The target is mannosyl-3-phosphoglycerate phosphatase from Gammaproteobacteria.

Target sequence: MRCMKDLIIFTDLDGSLLDDETYRASPADSLFETLNTQGIPVVFNSSKTFPEMLKIRRSMGNHQPFVVENGSAVYVPLDHEIAGTKGLEPAHSYLRCVLGVSHQRIKDFVNSAGEAFKYTALTQMSEAECASVTGLSGYDVLMAQTREFSEPLLWRDSEASLKKLSDMALSEGLRLVMGGRFVHLMGDTDKNLAQRWLVNRMRLVHEKDYKIMALGDSENDAQMLADADYPVLIRSERHGFPDIETKSPVYRTKRTGPSGWYEAVRTIVLRELI

Starting minibinder: DDRDFARRALRFARLLTRRNDSERSQRKLRRMEQIMQRGLDDSDRQEAQSLLIKIMEDDERFFRRR

A model of the two together, with the target as the first chain:
Amino acid sequence: MRCMKDLIIFTDLDGSLLDDETYRASPADSLFETLNTQGIPVVFNSSKTFPEMLKIRRSMGNHQPFVVENGSAVYVPLDHEIAGTKGLEPAHSYLRCVLGVSHQRIKDFVNSAGEAFKYTALTQMSEAECASVTGLSGYDVLMAQTREFSEPLLWRDSEASLKKLSDMALSEGLRLVMGGRFVHLMGDTDKNLAQRWLVNRMRLVHEKDYKIMALGDSENDAQMLADADYPVLIRSERHGFPDIETKSPVYRTKRTGPSGWYEAVRTIVLRELI
Amino acid sequence: DDRDFARRALRFARLLTRRNDSERSQRKLRRMEQIMQRGLDDSDRQEAQSLLIKIMEDDERFFRRR
């Protein structure tokens, strides 16, 4: 069977590739060498910030392009095959495509909405407060607060007020995305837009008709999964499978987190290749 | 707040530059120290944030033996 040739894997991190409590990738990380040998890139597509991703990528030896802050930007290593394509600008030690809006524009919106709504912005929390609500500690809190394109809000108001804020955001070209305990205020982008952008570049450069596998566990992954050829929902101990519509049948894992990730990739991708 | 963030960013940057005592990292650290002396607001946070990221990247390269 040859249908798994020319595959790109896009994956969420927390609750999918990474354990929600330990942040370990075992046993999923045991597949990375085989995937690399088969020429199958694994692209991280996450709510996380650039500095958070820098740390995670280093720990896993990932050298692929990656998506930060829920599709707000695609970062591309300088030596990657798509680095010569149009639509990239220098940023940090990488190239990037910005699909969202600056954090400053979002901050200005948040400040204008101030007293109308009850919430706490993650980037304005003390270290202790942020650690308490996120479960992060030490410099991981600092990295989560080092944001370029989004502002997580700990919502303390009614659902009706949240809808009003959402409508206000839309009128200014912004949007709200649910992500765990937070509502993320960001530009009018999503994980699927970033995924499509990257896939188009990969197709042009390599002249291959790539198939797309996407793995996530929650509602903020819905758009990433919707257009995938091999969409995967990772079982969660914290919530049920989200109700999403996808172009292709969804593989729902029996195991949670990285064990579910391992299960799906081994079953769908590597079994058919061998 | 922004001043508290910048203070914590500087503290982390100092830690990283003790391990990687390169001239490029030291220049970035000195710039962060200058920002903290001024007591300015929004643009100071963004610059401190950018400098911290660059120091983190310098640290990563140093330990990868590039």

Every structure and outcome here is a prediction model's view of the interface, not something measured in a lab.

With F to M at position 5, Q to G at position 49 and I to E at position 53, the binder's predicted association with the target deteriorates sharply. In the starting design, binder F5 rests on target L142, Q145 and T146, binder Q49 hydrogen-bonds to the backbone of target R147, and binder I53 sits against target F50, H92 and T146. This candidate cannot be placed reliably, though removing one side chain and charging a nonpolar site are plausible costs. The starting design remains the parent sequence, on which candidates are built until one beats it.

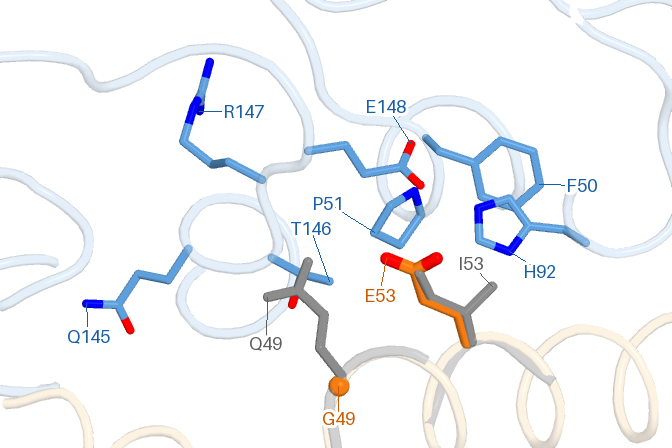
I to E at position 53 and Q to G at position 49, overlaid on the parent's pose near target F50, H92, T146 and R147, with old side chains gray, new ones orange and target residues blue. In every panel, a dashed line is a polar contact in that particular model; the text follows the consensus of the predictions, so the two can differ.

The binder bearing L to M at position 15, Q to N at position 49 and E to W at position 57 is predicted to engage the target far less tightly than the parent sequence does. In the parent, L15 touches target Y139, and E57 lies against target F50, H92 and S93. No dependable pose emerges, so we can only suspect that asparagine is too short or tryptophan too bulky.

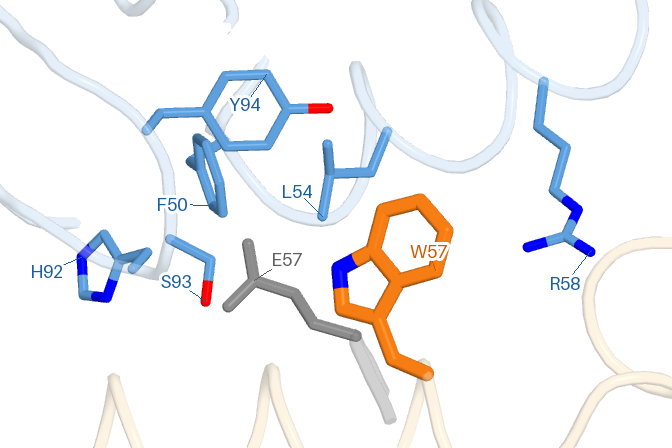
E to W at position 57, beside target F50, H92 and S93.

Changing A to T at position 9 and E to K at position 60 produces much looser predicted binding than the parent's. Position 9 only grazes target L142 either way. Binder K60 gives up the glutamate's packing on target L54 and lies near target R58, where like charges may repel. Three hydrogen bonds disappear elsewhere.

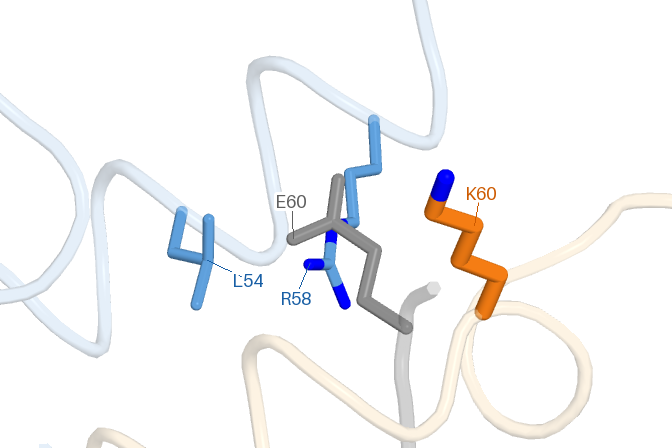
E to K at position 60, with target L54 and R58.

Swapped into the parent sequence, D to L at position 2 and F to W at position 5 impair modelled binding. Leucine cannot reproduce the aspartate's salt bridge to target K107 or its hydrogen bond to target Q124. Binder W5 keeps target L142 and hydrogen-bonds to target T146, but lacks the phenylalanine's broader packing. Either loss could matter.

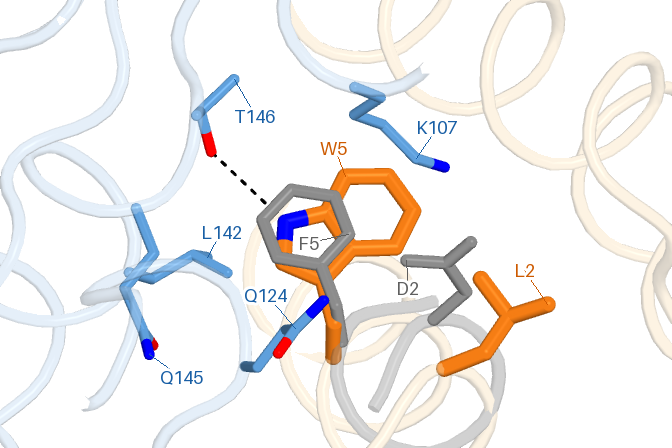
F to W at position 5 and D to L at position 2, near target K107, Q124, L142 and T146.

The predicted affinity of a candidate with R to S at position 8, M to I at position 56 and R to D at position 64 comes out about even with the parent's. Binder S8 trades the arginine's contacts for a hydrogen bond to target E127, which also gains a salt bridge from binder R11. Binder I56 loses the methionine's packing on target P51 and M143, and binder D64 merely brushes target R58. Gains and losses may cancel, and the parent stays.

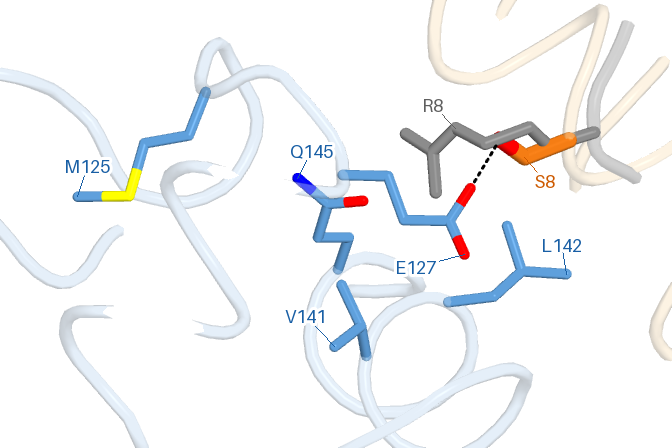
R to S at position 8, among target E127, L142 and Q145.

D to N at position 2 and E to K at position 57 versus the parent sequence: weaker predicted binding. Neutral binder N2 forfeits the salt bridge to target K107. Binder K57 lies against target S93 and Y94, without the glutamate's hydrogen bonds to S93 or its packing on target F50 and H92. Both sites lose contacts, so neither can be singled out.

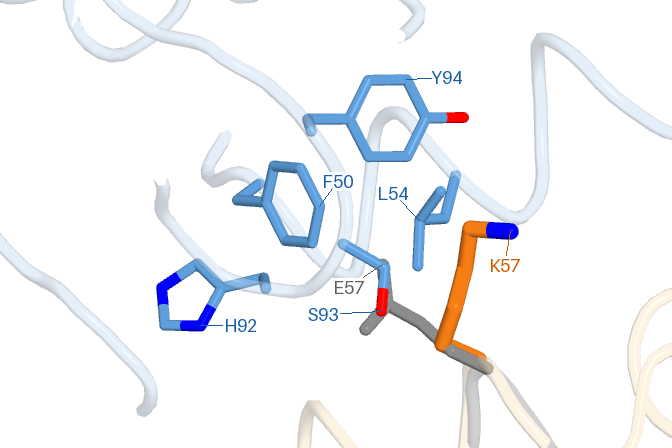
E to K at position 57, with target F50, H92, S93 and Y94.

With E to D at position 60 and R to H at position 61, the modelled association seems to hold, and the parent is retained. The shorter binder D60 no longer packs against target L54, and binder H61 drops the hydrogen bond to target S93. Apparently neither contact is essential here.

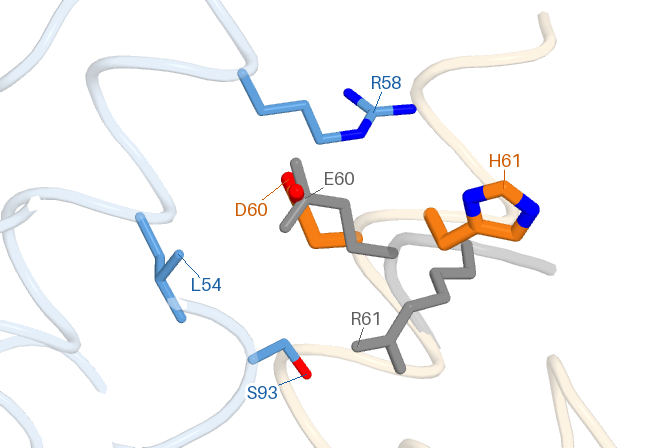
E to D at position 60 and R to H at position 61, near target L54, R58 and S93.

The binder bearing R to S at position 8 and E to V at position 57 is expected to engage the target less tightly than the parent does. Binder S8 and R11 again pair up with target E127. Valine keeps the packing on target F50 and H92, but its side chain cannot hydrogen-bond to target S93. That loss, the missing R8 contacts, or both may be responsible.

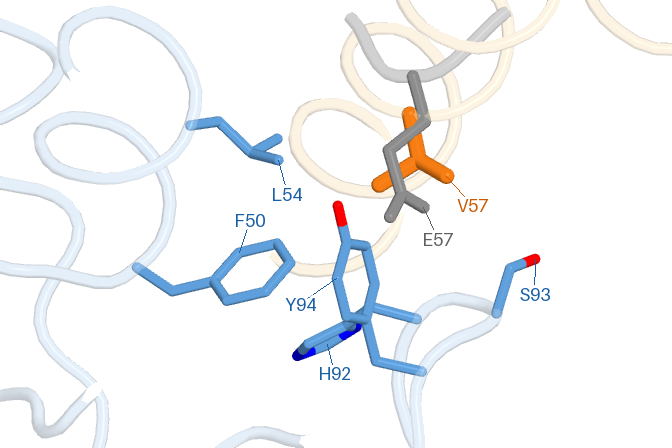
E to V at position 57, beside target F50, H92 and S93.

Compared with the parent sequence, M to W at position 56 and R to N at position 61 produce far looser computed binding. Binder W56 touches target P51 but not M143, binder N61 makes no lasting contact, and binder E57 comes off target F50. Since losing the R61 hydrogen bond is tolerated in an earlier candidate, the rigid, bulky tryptophan is the likelier cause.

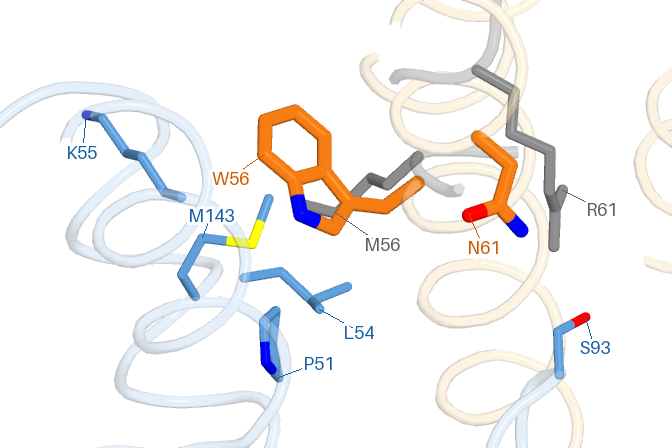
M to W at position 56 and R to N at position 61, with target P51, S93 and M143.

Swapped into the parent, F to W at position 12, I to F at position 53 and F to S at position 63 severely impair predicted binding. The parent's F12 nestles against target Y139, L142 and M143, while its F63 only skims target R58. Larger side chains at 12 and 53 may overfill their sites, but without a trustworthy pose this is a guess.

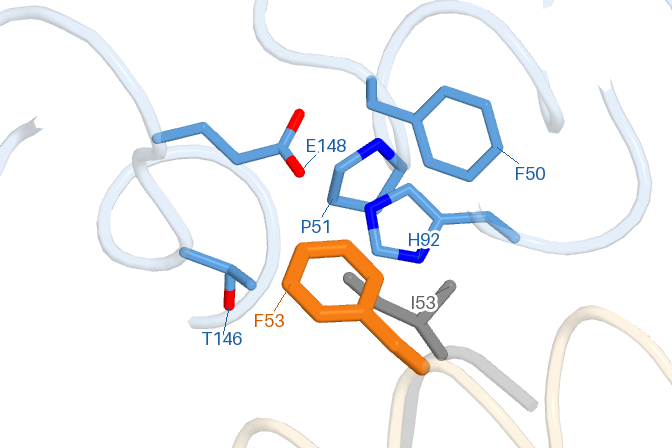
I to F at position 53, among target F50, H92 and T146.

The computed affinity of a candidate with Q to H at position 49 and E to N at position 57 comes out far behind the parent's. Both original side chains hydrogen-bond to the target's backbone, at R147 and S93 respectively. Such bonds depend on reach and angle, which the replacements may miss, though the new complex is too uncertain to tell.

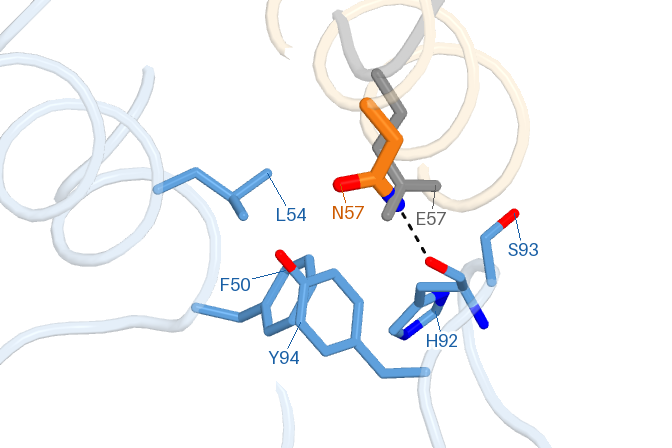
E to N at position 57, near target F50, H92 and S93.

F to M at position 12, E to V at position 57, E to Q at position 60 and F to L at position 63 versus the parent sequence: stronger predicted binding. Binder M12 retains target Y139 and L142, and binder V57 offers a nonpolar surface to the rings of target F50 and H92. Binder Q60 shifts from target L54 to R58, where binder L63 now packs too. V57 also appears in a losing candidate, so its value may depend on its companions. All four changes enter the new parent sequence.

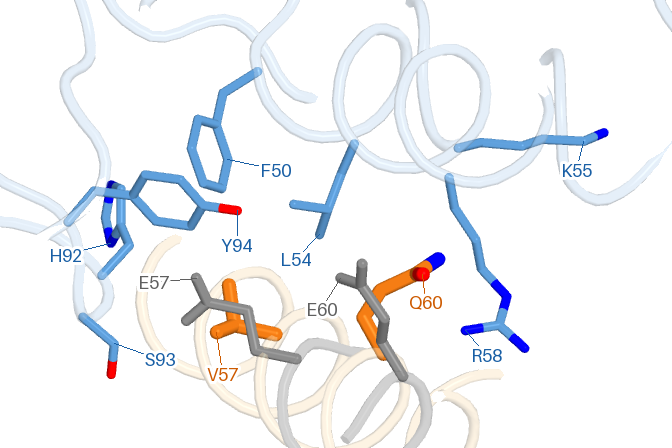
E to V at position 57 and E to Q at position 60, with target F50, L54, R58 and H92.

With D to G at position 1, D to N at position 2 and R to D at position 64, the predicted association improves. Binder G1 preserves a backbone hydrogen bond to target Q124, which needs no side chain. Binder N2 also bonds to that glutamine but loses the salt bridge to target K107. Binder D64 replaces a like charge near target R58 with a salt bridge, and binder Q60 and R61 gain hydrogen bonds to the target's backbone. D64 only brushes that arginine in an earlier candidate, so its new neighbours may help position it. All three changes carry forward.

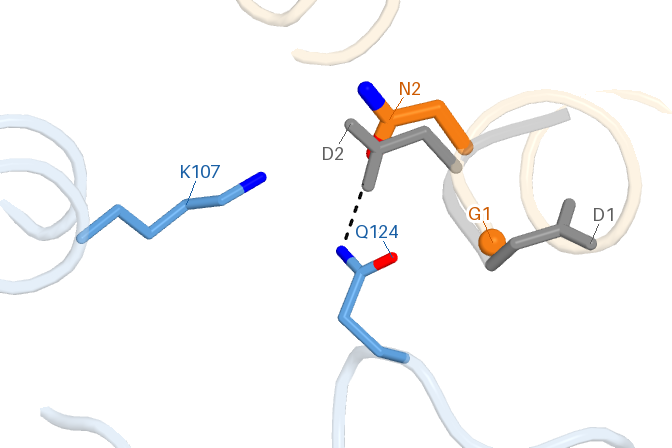
D to N at position 2 and D to G at position 1, beside target K107 and Q124.

The binder bearing D to E at position 42, Q to M at position 46, I to M at position 53 and V to L at position 57 is predicted to engage the target far less tightly than its parent does. Binder E42 keeps the salt bridge to target K107, and position 46 stays marginal. Binder M53 loses target F50, while binder L57 adds target L54. The newly gained bonds from binder Q60 and R61 to the target's backbone vanish, suggesting that the reshaped side chains disturb the fit nearby.

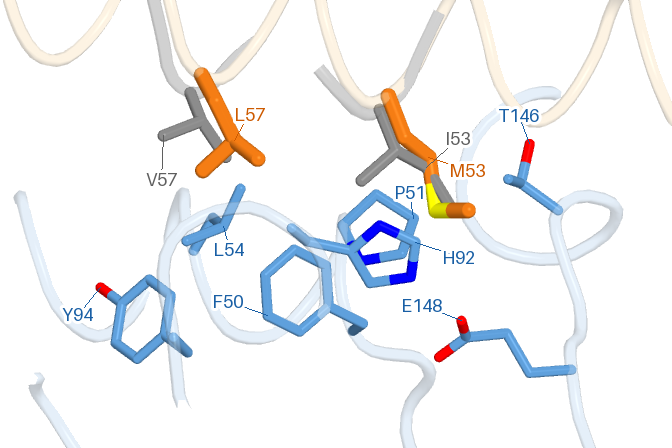
I to M at position 53 and V to L at position 57, among target F50, L54, H92 and T146.

Against the parent sequence, F to V at position 5, A to Y at position 9 and R to H at position 45 produce much looser modelled binding. The small binder V5 abandons target L142, Q145 and T146, and binder H45 lacks the arginine's reach to the backbone of target T123 and Q145. Binder Y9 gains packing on target L142, apparently without making up the difference.

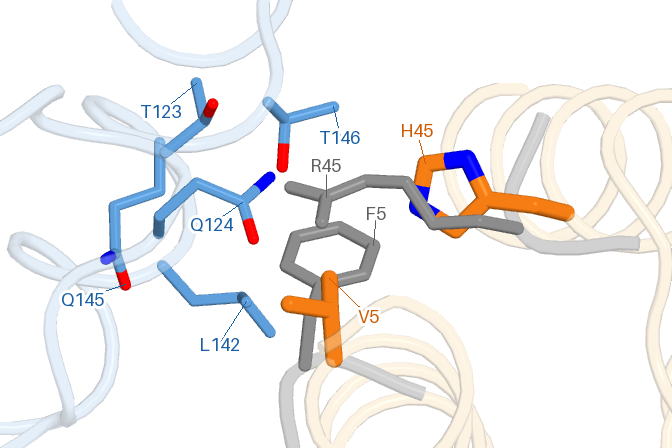
F to V at position 5 and R to H at position 45, near target T123, L142, Q145 and T146.

Swapped into the parent sequence, R to E at position 7 and R to I at position 66 boost predicted binding. Neither arginine has a lasting target contact, nor does the new E7. Binder I66, however, settles against target Y139 and M143 and hydrogen-bonds through its backbone to target K55. Binder M12 and L15 regain contacts on the same nonpolar patch. Fuller coverage there plausibly outweighs a few contacts lost elsewhere, although the changes are not tested separately. Both are kept.

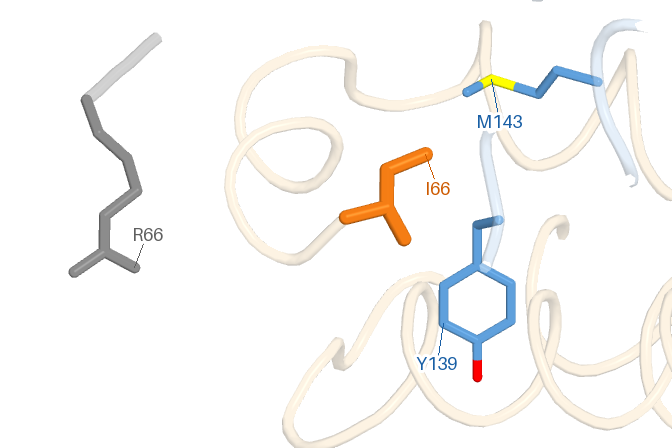
R to I at position 66 beside target Y139 and M143, with the previous binder overlaid on the new pose.

That candidate is the best overall, with a confidently modelled interface and predicted binding far better than the starting design's: GNRDFAERALRMARLLTRRNDSERSQRKLRRMEQIMQRGLDDSDRQEAQSLLIKIMVDDQRFLDRI

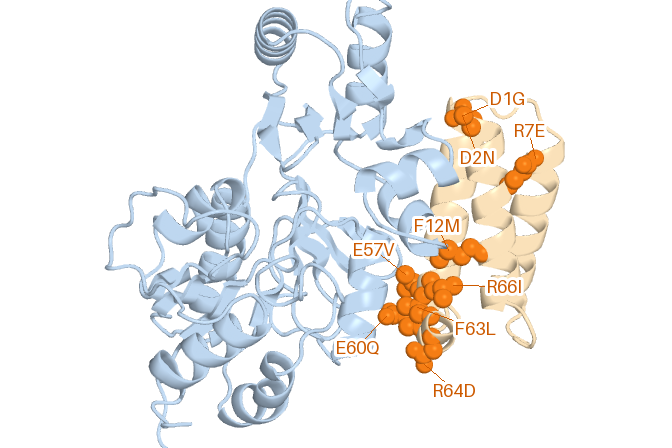
The whole final complex, with the target pale blue, the binder pale orange and side chains that differ from the start as orange spheres.

The predictions favor a binder that covers two largely nonpolar patches with well-fitted side chains. Binder F5, M12, L15 and I66 cover the area around target Y139, L142 and M143. Binder I53, M56 and V57 supply aliphatic packing around target F50, P51, L54 and H92.

Around these, the favored design keeps binder R45 and Q49 for hydrogen bonds to the target's backbone, and binder R8 for one to target Q145. Acidic residues at binder positions 42 and 64 pair with target K107 and R58, and the uncharged binder Q60 and L63 also meet that arginine.

The predictions argue against large aromatics at binder positions 53, 56 and 57, a charge at 53, lysine at 57 or 60, and replacing binder F5, R45, Q49 or I53. Each of these warnings comes from changes made in combination, so none is a firm rule for a single residue.